Student: The target is a PilZ domain-containing protein from Pseudomonas: MGQLDQQYSEKRDFIRMTVDAEVTATARGQRIQATCHDLSGNGIQLRAKCDWALGEKVEVHLPSHSQELADYNAMTEVVRVEELPDGYRILGLSVIRP

The starting nanobody is: EVQLVESGGGLVQPGGSLRLSCAASGRTDSIDAMAWFRQAPGQEREFVAGIFIFLEFPLYADSVRGRFTNSRDNSKNTLYLQMNSLRAEDTAVYYCAADDPGSDGDVKEPEGYAYWGQGTLVTVSS

Structure prediction before any mutation:
């Protein structure tokens, strides 16, 4: 199997920020630590050891970057799952808007 | 289309404070990110502060962290920048920017933003 064609810069059609920070995620009463890879106004990408699946409602607690603002909580829904070794998953989360 | 209007600039002494406002109007329901940039004479436009609207997640350039506060009125399409402990190097034209659904890029890069205001001048001088 040869190397798959690598994309030049891939357009993702949204403004985003790479974070690589620890966050807390909660679903079905289970609270876990996760790594936030990036975030945007619409979505959050997490890496976590979990069995959460498409459609799961996940509350994400993001620490504030400013001393003058409270930490954030965002309600999300799992819209993408990529399985990784050792029980880890990459979750694509869509932010639920009020 | 979206229109952005900055206000609140002016002349202030070092150590002083100003509050900038950016009022957004038009088809604002698709805005996901807003940011403040500034440009001093002879320099490139530089990121100051930003926010992801629905997360209400603010972020700051290192040069202003701890001195500037970015916030948004939940009931209005208005972004604020509270600037405290102003320094001479903060002198610049401050621009407000917003995305649209076709925008792509990093929040700190000006090229990804679709809409820009006309700017408001902040002068910090003894």

Tutor: Every structure and binding outcome here is computed, not measured.

Student: The first round makes the replacements D32W and Y113F. Binder D32, in CDR1, hydrogen-bonds to target N42 and forms a salt bridge with target R97, while Y113, in CDR3, grazes target I15. Is the target bound more firmly?

Tutor: No, about as firmly, by prediction, so the starting design remains the running best. The variant has no reliable pose, but D32's polar contacts may be dispensable.

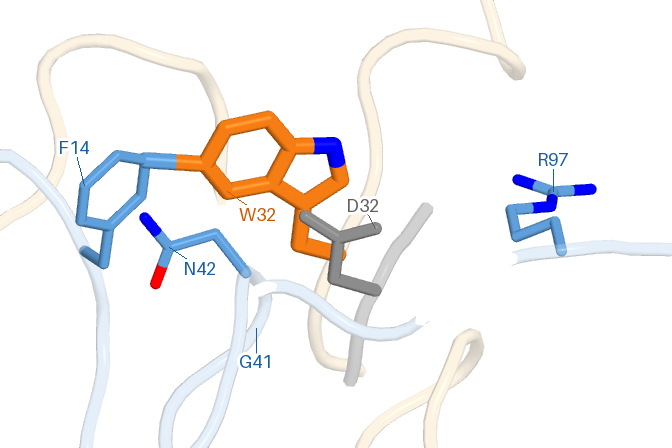
Binder D32W near target F14, G41, N42 and R97, with the old side chain gray, the new one orange and target residues blue. These views use one predicted model apiece and draw its polar contacts as dashes; the description keeps to bonds found in a majority of the models.

Student: Binder F57, in CDR2, rests against target M17, L39 and Y72, with a backbone hydrogen bond to the last. G112, in CDR3, skims target I15. Should F57L with G112W count as a gain-of-binding variant?

Tutor: No, it loses predicted binding. Its placement is uncertain, but leucine may cover that hydrophobic patch less fully, or tryptophan may crowd CDR3.

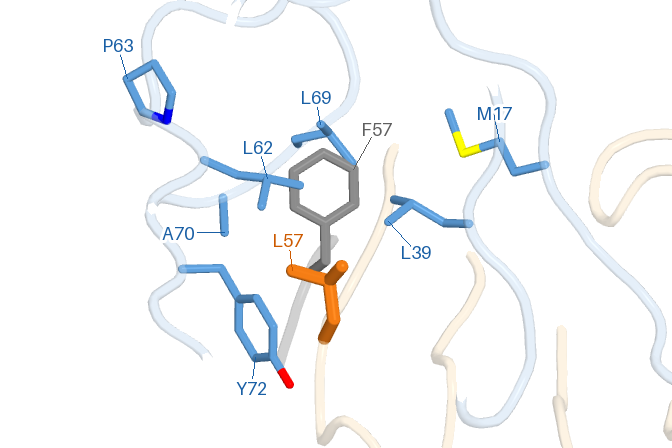
Binder F57L among target residues including M17, L39, L62 and Y72.

Student: Binder F52, in CDR2, nestles against target I15, R16, M17, L39, S40 and G41, and P101, in CDR3, brushes target D13. Do F52W and P101Y give the target a stronger partner?

Tutor: No, a weaker one is predicted, with no dependable pose. Tryptophan may be too bulky for that niche, though losing proline's rigidity could also matter.

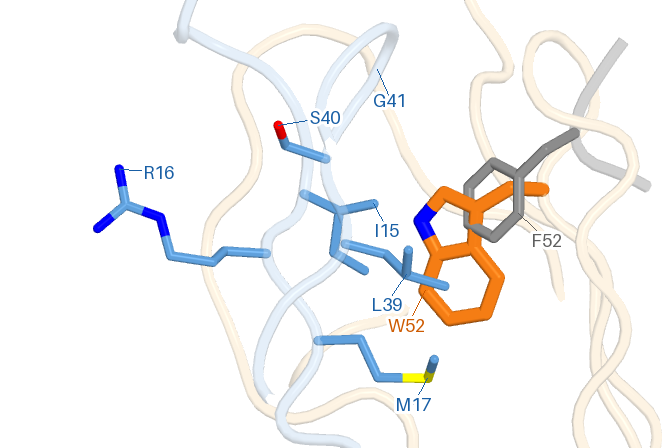
Binder F52W with target I15, R16, M17, L39, S40 and G41.

Student: Binder E56, in CDR2, lies against target Y72 and makes a backbone hydrogen bond to it. Would E56M compromise the hold?

Tutor: Unlikely; the modelled hold stays about the same, and the running best stands. Methionine's contacts are unresolved, but a backbone bond need not depend on the side chain.

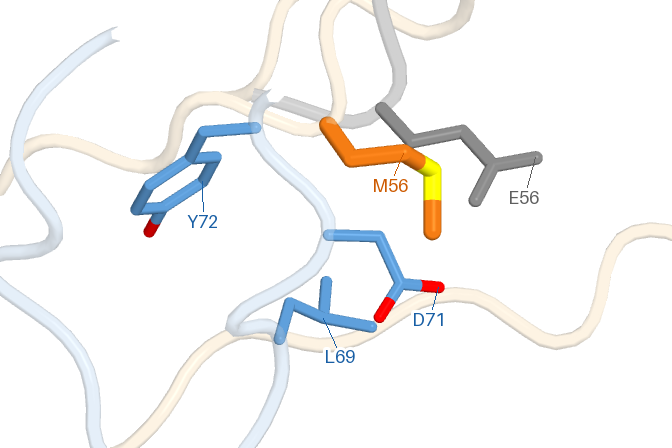
Binder E56M beside target L69, D71 and Y72.

Student: In CDR1, D32 pairs with target N42 and R97, and A33 sits against target I15. I'm curious whether D32E with A33K leaves the target bound more firmly.

Tutor: No, less firmly in the prediction. No clear pose emerges, but a long, charged lysine plausibly fits poorly where alanine meets a hydrophobic side chain. The glutamate could contribute too.

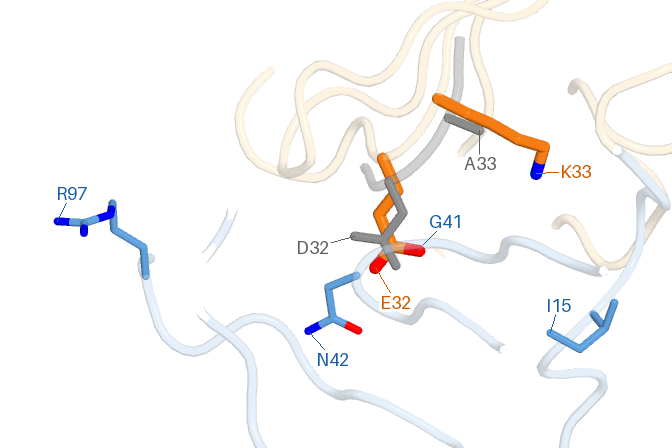
Binder D32E and A33K near target I15, G41, N42 and R97.

Student: Binder V107, in CDR3, contacts target I15 and M17, and its backbone hydrogen-bonds to that of target R16. Is V107I a gain-of-binding variant when combined with D32L, which replaces the partner of target N42 and R97?

Tutor: Yes, it gains predicted binding, and both replacements enter the running best. Binder I107 keeps valine's contacts, while L32 lightly touches target F14 and G41. Extra hydrophobic surface may suit both spots, but neither replacement can take sole credit.

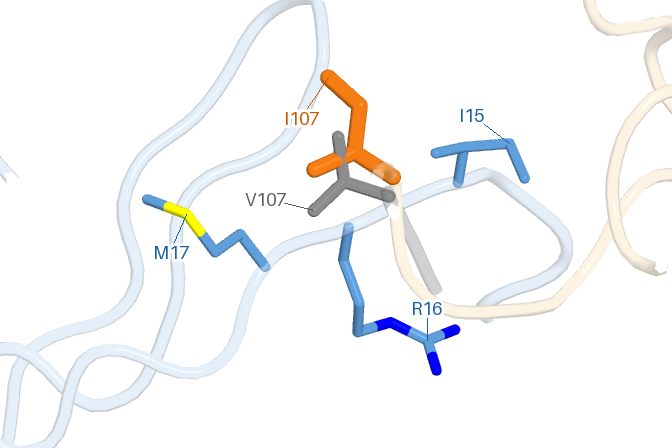
Binder V107I against target I15, R16 and M17.

Student: Binder D106, in CDR3, skims target I15, R16, M17 and T18, and binder G112 just reaches target I15. Do D106A and G112K make a stronger partner than the new running best?

Tutor: No, a far weaker one is predicted, without a trustworthy pose. Such faint contacts don't explain so large a loss; perhaps the loop's shape is disturbed.

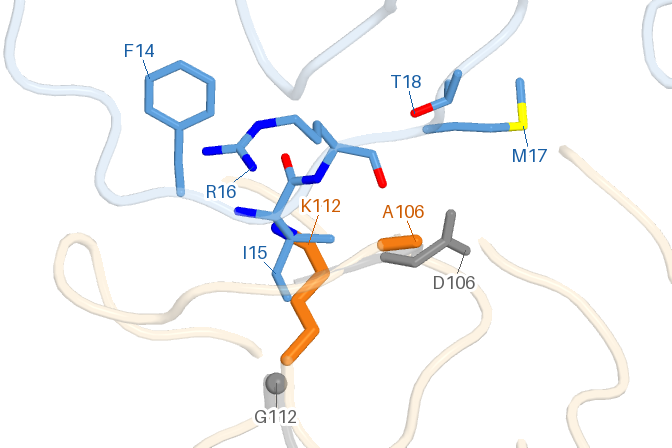
Binder D106A and G112K laid onto the earlier design's pose, near target F14 through T18.

Student: Binder I53, in CDR2, only brushes target G41. Would I53V loosen the hold?

Tutor: Probably not; the computed hold is about the same, so isoleucine stays. Valine grazes target G41 and R97, suggesting a peripheral position where a methyl group matters little.

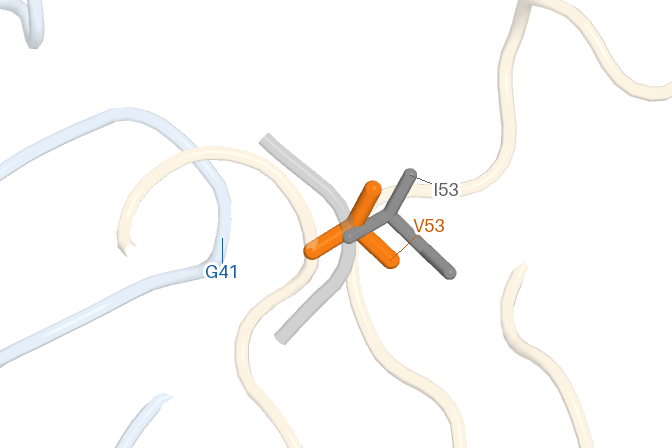
Binder I53V beside target G41.

Student: Binder F52 fills the niche around target M17 and L39. S103, in CDR3, leans on target I15 and shares a backbone-to-backbone hydrogen bond with target F14. Do F52T and S103K leave the target bound more firmly?

Tutor: No, the prediction is less firmly. The new contacts are uncertain, but small, polar threonine could leave the niche underfilled, and lysine may add its own cost.

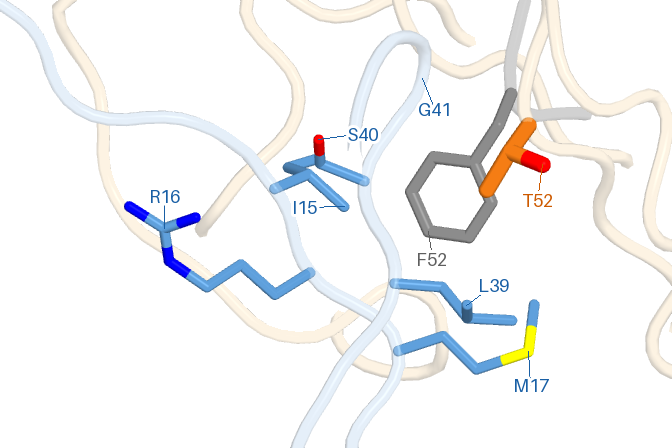
Binder F52T with target I15 through M17 and L39 through G41.

Student: This round pairs S103K with D106Y. The serine meets target F14 and I15, and the aspartate skims target I15 through T18. Should this count as a gain of binding?

Tutor: No, predicted binding is neutral, and neither is kept. Binder K103 loses the backbone bond and only grazes target D13, F14 and I15. However, binder Y106 settles against target R16, and binder Y113 against target I15, which may compensate. That casts suspicion on F52T in the previous round without isolating it.

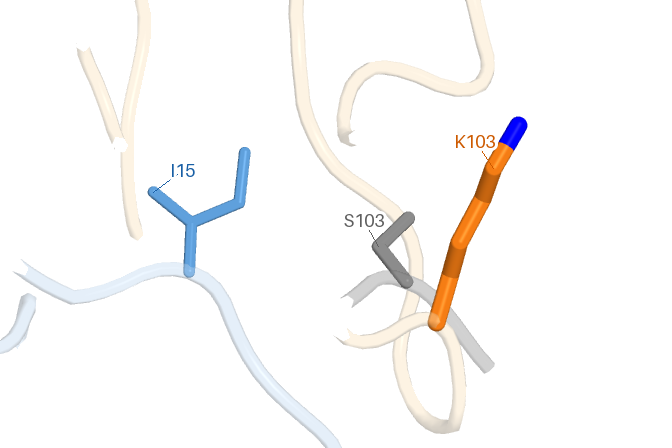
Binder S103K beside target I15.

Student: Binder P101 brushes target D13, while binder I107 presses on target I15 and M17 and bonds to the backbone of target R16. Do P101Y and I107T offer a stronger partner?

Tutor: No, a far weaker one, as modelled. There is no settled pose, but threonine would put a hydroxyl against hydrophobic side chains. P101Y also appears in an earlier losing pair, so it may share the blame.

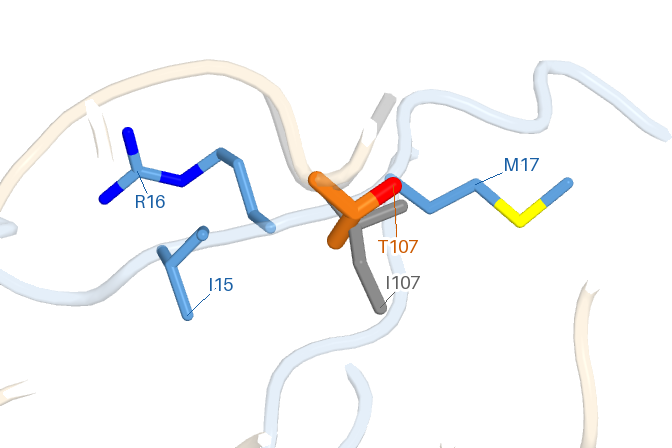
Binder I107T against target I15, R16 and M17.

Student: Binder F52 spans target I15 through M17 and L39 through G41, while binder I53 just reaches target G41. Would F52L with I53Y compromise the hold?

Tutor: Unlikely; the expected hold is about equal, leaving the running best unchanged. Binder L52 retains target L39, S40 and G41, and binder Y53 makes no lasting contact. A smaller hydrophobic residue seems tolerable in the niche, at least in this pairing.

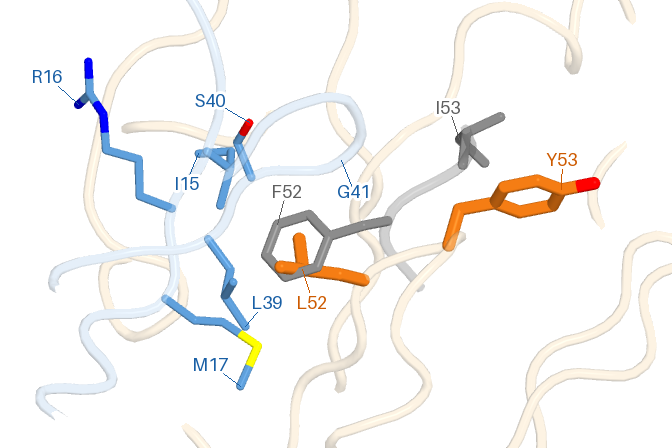
Binder F52L and I53Y near target I15 through M17 and L39 through G41.

Student: F52R replaces that same niche-filling ring, and G102R replaces a CDR3 glycine that grazes target D13. Together, do they leave the target bound more firmly?

Tutor: No, far less firmly by prediction, and the pose is unclear. Burying a charge beside target M17 and L39 is probably costly, and the loop may also need glycine's flexibility.

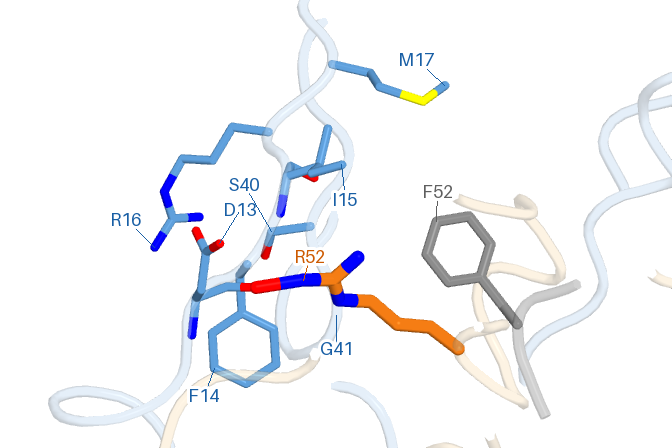
Binder F52R with target D13 through M17, S40 and G41.

Student: What about F52Y with S103T, changing the ring in that niche and the serine that meets target F14 and I15? Is that a gain-of-binding variant?

Tutor: No, it shows a large predicted loss. Without a reliable pose, I can only infer that tyrosine's hydroxyl suits the niche poorly, or that threonine's branch disturbs the backbone pairing.

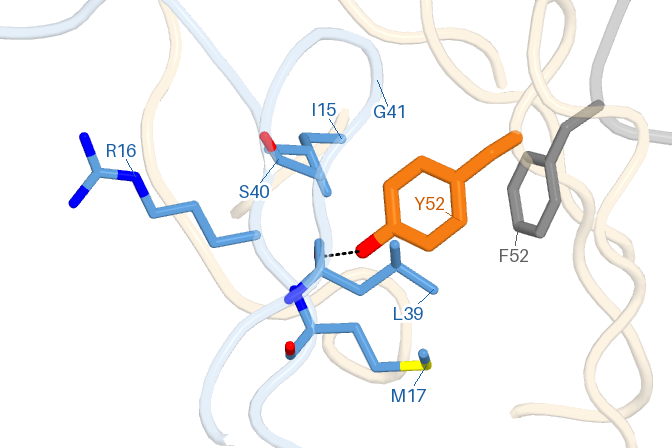
Binder F52Y among target I15, R16, M17, L39, S40 and G41.

Student: Binder D104, in CDR3, forms a salt bridge with target R16 but lies near the like-charged target D13, which binder P101 brushes. Do P101D and D104S give the target a stronger partner?

Tutor: Yes, a stronger one is predicted, and both join the running best. Binder S104 rests against target D13, and binder D101 grazes target R12 and D13. Elsewhere, binder L32 and F57 gain packing against target F14 and M17, respectively. Relief of repulsion may outweigh the lost salt bridge, though the two replacements aren't separated.

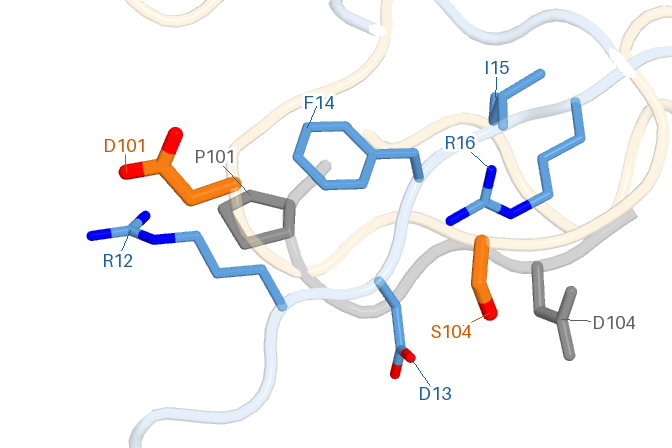
Binder D104S and P101D alongside target R12 through R16.

Student: Binder F54, in CDR2, lies against target R97. Would F54R compromise the hold?

Tutor: Unlikely; the predicted hold tightens greatly, and the replacement is kept. Binder R54 only skims target G41 and V95. This replacement alone is responsible, but those light contacts don't explain the gain.

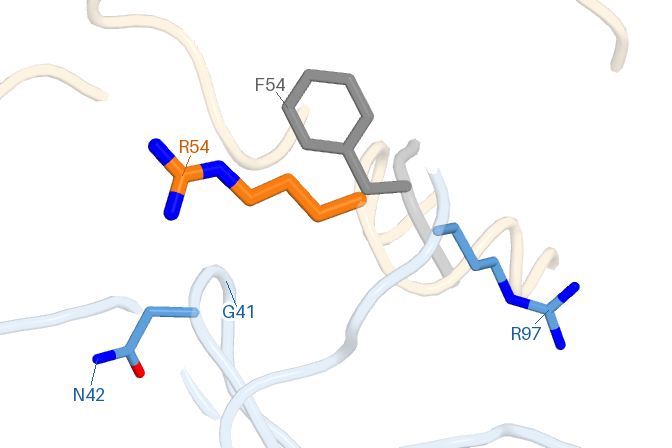
Binder F54R near target G41, N42 and R97.

Student: Which design is best overall?

Tutor: The one carrying D32L, F54R, P101D, D104S and V107I, predicted to bind far better than the start, with a confidently modelled interface: EVQLVESGGGLVQPGGSLRLSCAASGRTDSILAMAWFRQAPGQEREFVAGIFIRLEFPLYADSVRGRFTNSRDNSKNTLYLQMNSLRAEDTAVYYCAADDDGSSGDIKEPEGYAYWGQGTLVTVSS

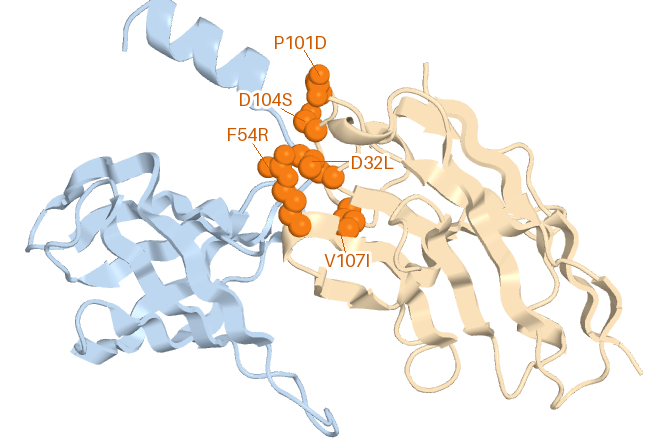
The whole final complex, with the target pale blue, the binder pale orange and side chains that differ from the start as orange spheres.

Student: What does this target want from a binder?

Tutor: The predictions favor hydrophobic packing beside backbone pairing. In CDR2, F52 fills the niche between target I15, M17 and L39, while binder L55, F57 and L59 cover the patch formed by target M17, L39, L62, Y72 and V95. In CDR3, S103 pairs with the backbone of target F14, and binder G105 and I107 with that of target R16. Binder A33, D99 and Y113 gather around target I15.

On the binder, they favor phenylalanine at 52 and 57, with leucine apparently tolerated at 52, aliphatic residues at 32 and 107, a small one at 33, serine at 104 together with aspartate at 101, and arginine at 54. They disfavor variants with polar, charged or oversized residues at 52, lysine at 33, threonine at 107, tyrosine at 101 or bulk at 112. Those warnings all come from paired replacements, so each is tentative.